User: An aspartate on a helix of bacterial D,D-heptose 1,7-bisphosphate phosphatase faces two loops of a nanobody.

The target is MANKAIFFDRDGTLNEDVDYLYEPEKFIWVEGAVAAIRWANAHGYIVVVVTNQSGIARGYYDEAAVLRLHDWMNAQLTKHGAHIDAFYYCPHHPEAEIPAYRKPCDCRKPAPGMILRAIREHDIDPAASYLFGDGARDIEAAESAGVRGVRYTGGSLLDCVQAAVESPRYNEWI

The starting nanobody is QVQLVESGGGLVQAGGSLRLSCAASGSTFGINTMGWYRQAPGKQRELVAAIGGFGMTVYADSVKGRFTLSRDNAKNTVYLQMNSLKPEDTAVYYCNVGARRSYWGQGTQVTVSS

How do they meet?

Advisor: Every structure and binding effect here is calculated, not measured. With each chain numbered sequentially, that aspartate is Asp71, and it hydrogen-bonds to the binder's Thr33 and Gly53 backbone. Nearby, the target's Leu67 lies against binder Thr33, Met56 and Val58, and its Arg68 hydrogen-bonds to binder Asn96. Each round is compared with the reference, the best design so far.

User: What do R100H and R101G do in CDR3?

Advisor: Predicted binding is improved, and this becomes the reference. Arg100 only rests against the target's Glu25, whereas His100 hydrogen-bonds to it and leans on Pro24. Arg101 has no lasting contact, and Gly101 grazes the target's Arg68. This round alone cannot apportion the credit.

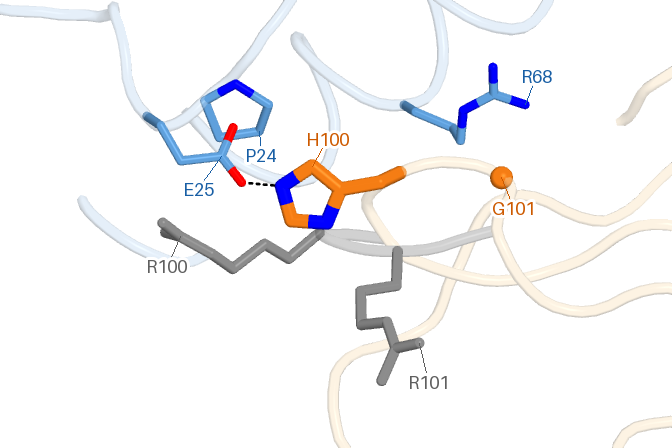
R100H and R101G near Pro24, Glu25 and Arg68, with old side chains gray, new ones orange and target residues blue. Each close-up shows one of several predicted models, with close polar atoms joined by dashes; a bond that most other predictions lack is treated as absent in the text.

User: And M56F in CDR2?

Advisor: It ranks far lower. Met56 nestles against the target's Leu67 and Phe87, but the phenylalanine variant cannot be placed reliably. A flexible chain may fit this hydrophobic patch better than a rigid ring.

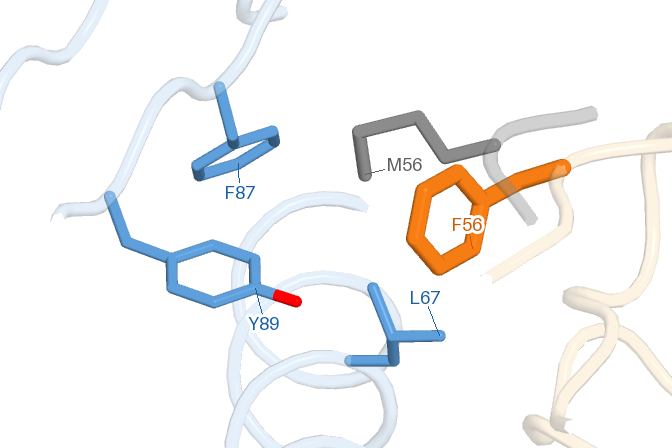
M56F overlaid on the reference pose, by Leu67, Phe87 and Tyr89.

User: What about T33S with M56Y?

Advisor: The calculation strongly disfavors the pair, and the binding mode is uncertain. In CDR1, Thr33 touches the target's Leu67 and Arg68 and hydrogen-bonds to Asp71 and the Leu67 backbone. Serine lacks its methyl group, while tyrosine puts another ring at 56. Either could be responsible.

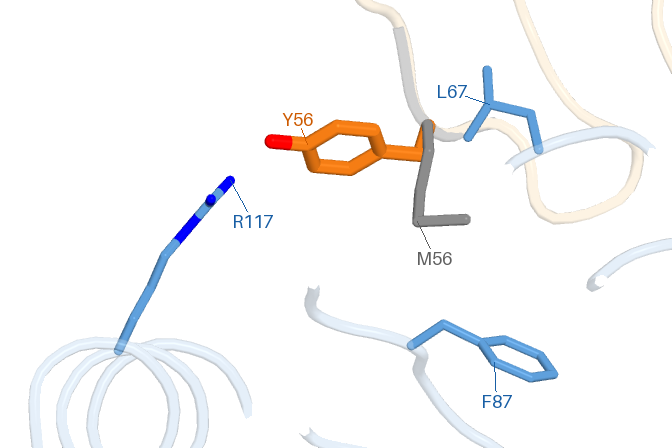
M56Y overlaid on the reference pose, by Leu67, Phe87 and Arg117.

User: How does G98Q fare in CDR3?

Advisor: A much weaker binder is expected, with no dependable pose. Gly98 only brushes the target's Arg68, so glutamine may crowd that spot or restrict the loop's backbone.

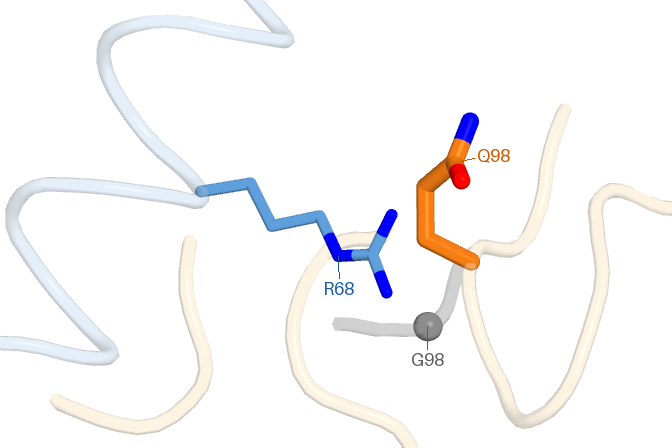
G98Q beside Arg68.

User: What happens with T33F and M56S?

Advisor: Predicted binding is reduced, and the nanobody sits differently. Phe33 lies on the target's Asn74 and Ala75 instead of Leu67 and Arg68. Ser56 leaves Leu67 and Phe87 to hydrogen-bond with Asp71 and the Trp72 backbone. The new bonds apparently do not repay the lost anchoring.

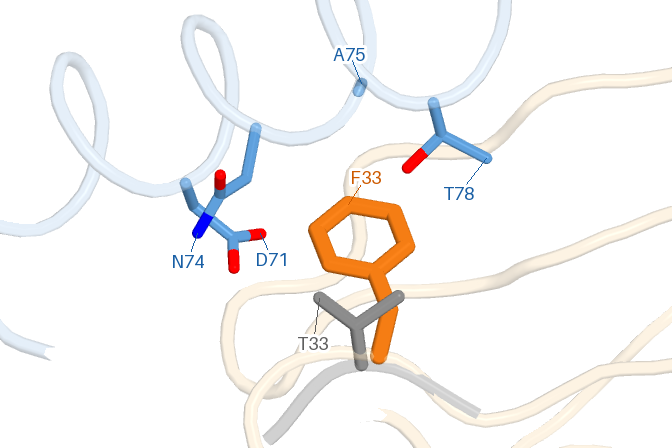
T33F in the new pose, with Asp71, Asn74, Ala75 and Thr78.

User: And G53Y in CDR2?

Advisor: It is computed to be highly unfavorable, and no convincing complex emerges. Gly53 hydrogen-bonds through its backbone to the target's Asp71, a close approach that probably leaves no room for a ring.

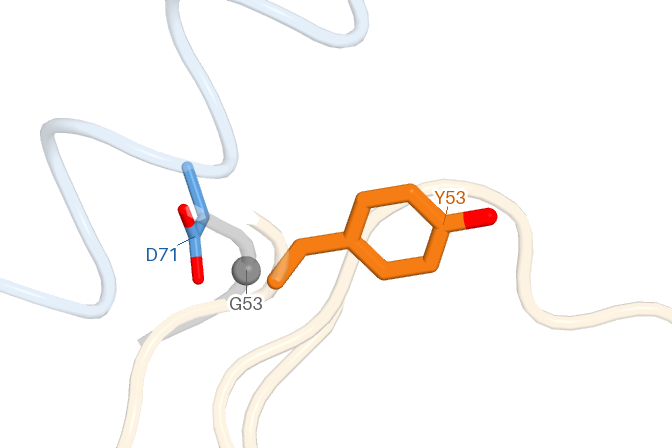
G53Y beside Asp71.

User: What does A99G do in CDR3?

Advisor: The design ranks much lower, with its placement in doubt. Ala99 has only a glancing contact with the target's Arg68, which explains little. Glycine might make the loop too mobile.

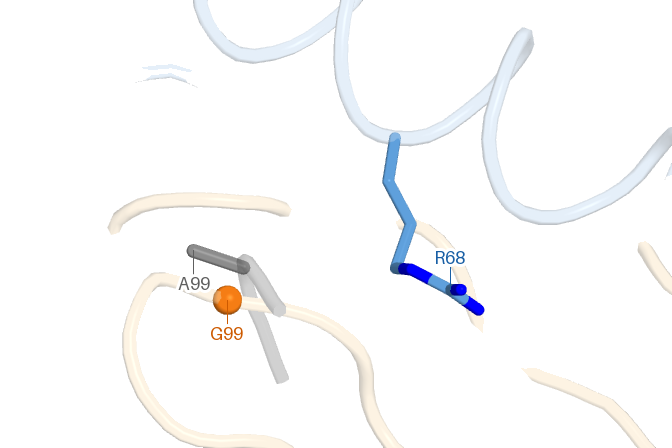
A99G beside Arg68.

User: How about N32I in CDR1?

Advisor: Predicted binding is sharply reduced, and the pose is unresolved. Asn32 sits at the edge of the target's Asp71, where a branched hydrophobic group may suit the carboxylate less than a polar amide does.

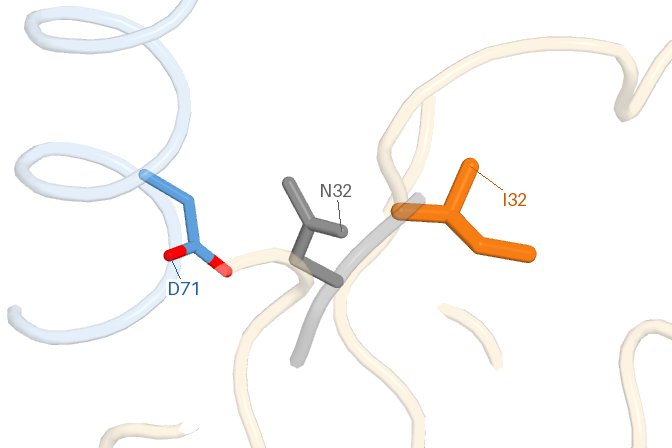
N32I beside Asp71.

User: And G101Y?

Advisor: The calculation heavily disfavors it. Gly101 skims the target's Arg68, while Tyr101 finds no consistent partner. So small a contact change does not account for the drop.

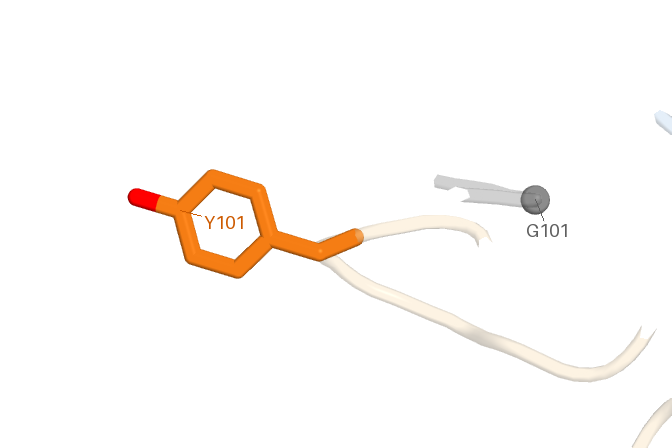
G101Y, with no target residue close enough to draw.

User: What comes of G53R?

Advisor: It is expected to bind far more weakly, and no trustworthy pose is found. Arginine could in principle pair with the target's Asp71, but its bulk probably disrupts the backbone bond that Gly53 makes there.

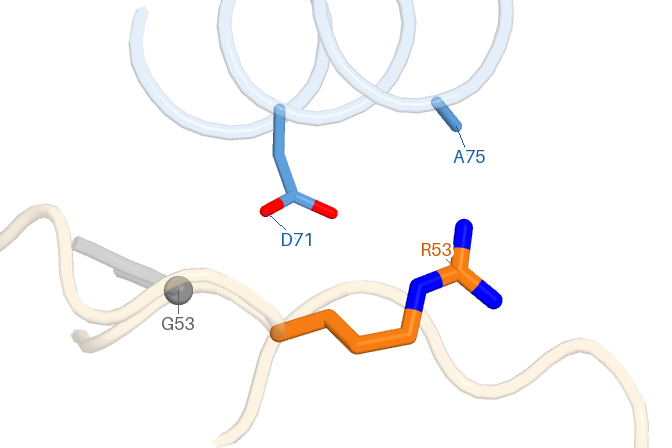
G53R near Asp71 and Ala75.

User: And A50S in CDR2?

Advisor: This ranks far lower, without a settled binding mode. Ala50 lightly touches the target's Ala64 and Leu67, and a hydroxyl may be costly to bury among these nonpolar groups.

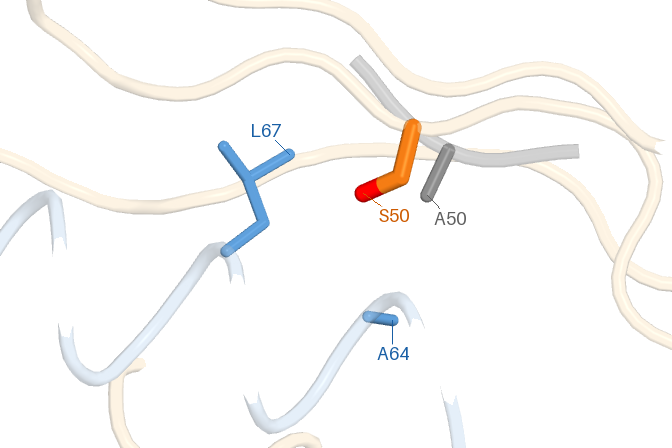
A50S near Ala64 and Leu67.

User: What about N32H?

Advisor: It is computed to be unfavorable. Histidine grazes the target's Asp71 just as asparagine does, so the contacts offer no explanation.

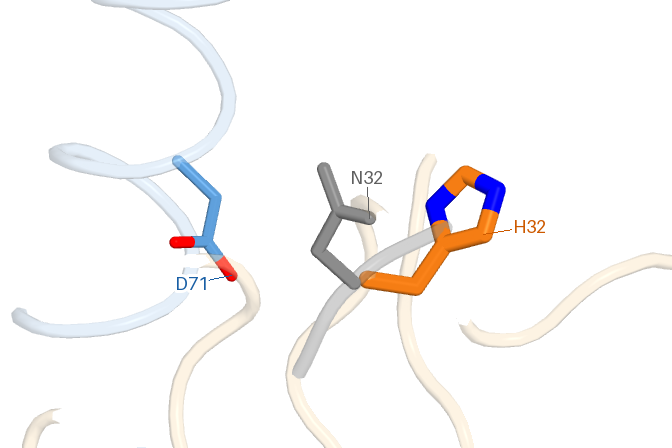
N32H beside Asp71.

User: How does F29S do in CDR1?

Advisor: Predicted binding is greatly improved, making this the reference. Neither Phe29 nor Ser29 contacts the target consistently, although the binder's framework Leu47 now reaches the target's Glu63. The effect is presumably indirect, perhaps through the shape of CDR1.

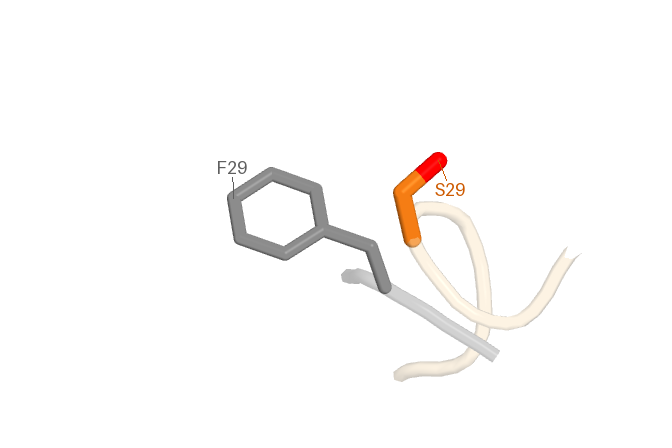
F29S, with no target residue close enough to draw.

User: What if H100R restores the arginine?

Advisor: The design ranks lower. Arg100 forms a salt bridge with the target's Glu25 but loses histidine's contact with Pro24. Elsewhere, binder Asn32 settles against Asp71, and binder Asp61 pairs with Lys103. Even so, a ring that serves both Pro24 and Glu25 seems to fit better, which suggests His100 contributes in the first round.

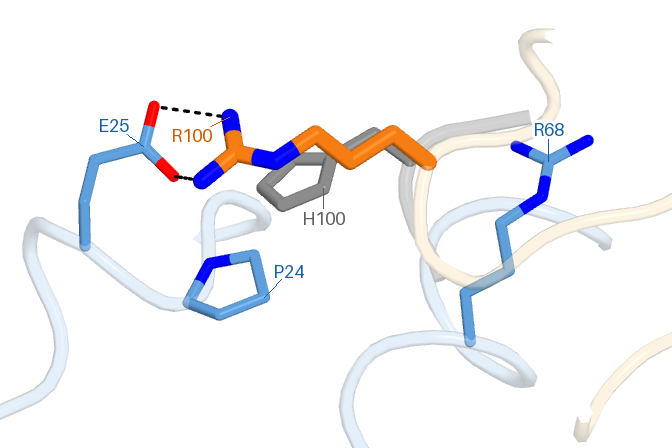
H100R near Pro24, Glu25 and Arg68.

User: And G53S?

Advisor: The calculation favors it, and it becomes the reference. Ser53 keeps the backbone bond to the target's Asp71 and adds one from its hydroxyl, while binder Asn32 closes against the same aspartate. Serine seems small enough to fit where tyrosine and arginine do not.

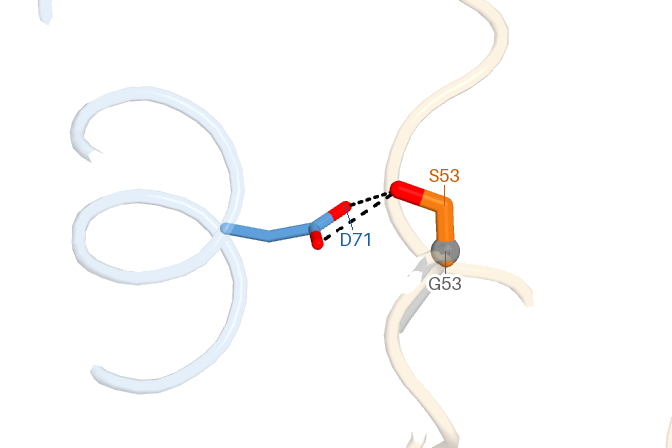
G53S beside Asp71.

User: What does T33Y do?

Advisor: A far weaker binder is expected. Tyr33 lies against the target's Ala64 and Arg68, giving up threonine's Leu67 contact and backbone bond to Asp71. Binder Asn32 also loses its hold on Asp71, so the ring probably pushes CDR1 out of position.

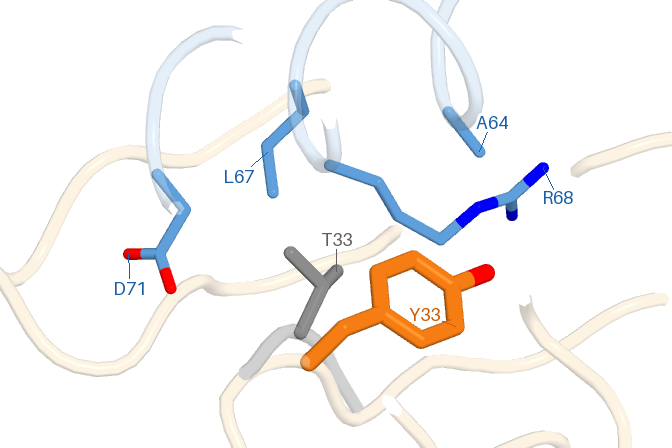
T33Y among Ala64, Leu67, Arg68 and Asp71.

User: And S53F?

Advisor: Predicted binding is greatly reduced, and the pose becomes unreliable. Phenylalanine removes the hydroxyl that bonds to the target's Asp71 and adds bulk where space appears tight.

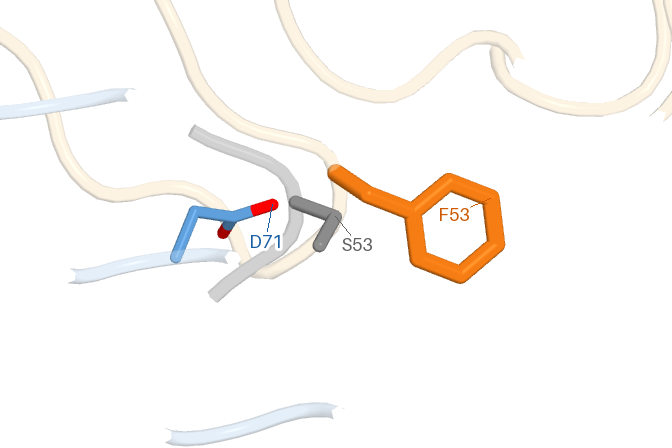
S53F beside Asp71.

User: Which design is best overall?

Advisor: The one carrying F29S, G53S, R100H and R101G ranks far higher than the start, and its interface is modelled with confidence.

Its sequence is QVQLVESGGGLVQAGGSLRLSCAASGSTSGINTMGWYRQAPGKQRELVAAIGSFGMTVYADSVKGRFTLSRDNAKNTVYLQMNSLKPEDTAVYYCNVGAHGSYWGQGTQVTVSS

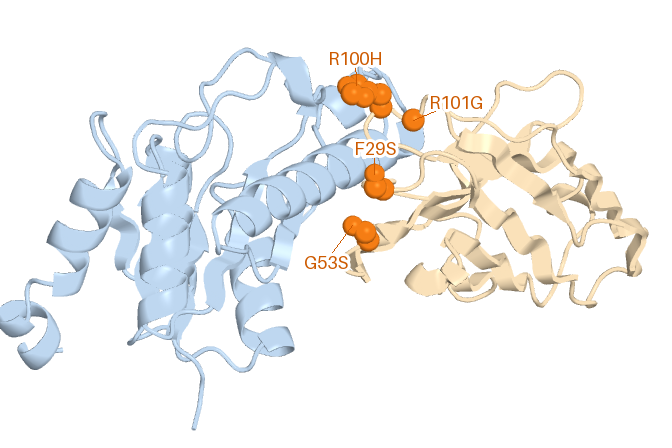
The final complex, with the target pale blue, the binder pale orange and the changed side chains as orange spheres.

User: So what does this target want from a binder?

Advisor: The predictions favor small polar residues around the target's Asp71: serine at binder position 53, threonine at 33 and asparagine at 32. Backbone hydrogen bonds to Asp71 come from Thr33, Ser53 and Phe54, whose ring also covers Asn74 and Ala75.

On the hydrophobic patch around the target's Leu67 and Phe87, they favor flexible Met56, with Ala50 and Val58 alongside. Histidine is preferred to arginine at 100, facing Pro24 and Glu25. Binder Tyr37 and Asn96 hydrogen-bond to Asp62 and Arg68, and Leu47 rests on Glu63 and Ala64, though these positions are untested. Away from the contacts, serine is favored over phenylalanine at 29.

The calculations argue against large side chains at 53 and aromatic rings at 33, 56 or 101. They also disfavor isoleucine or histidine at 32, serine at 50, and the replacements tried for Gly98 and Ala99, even though these positions make little contact.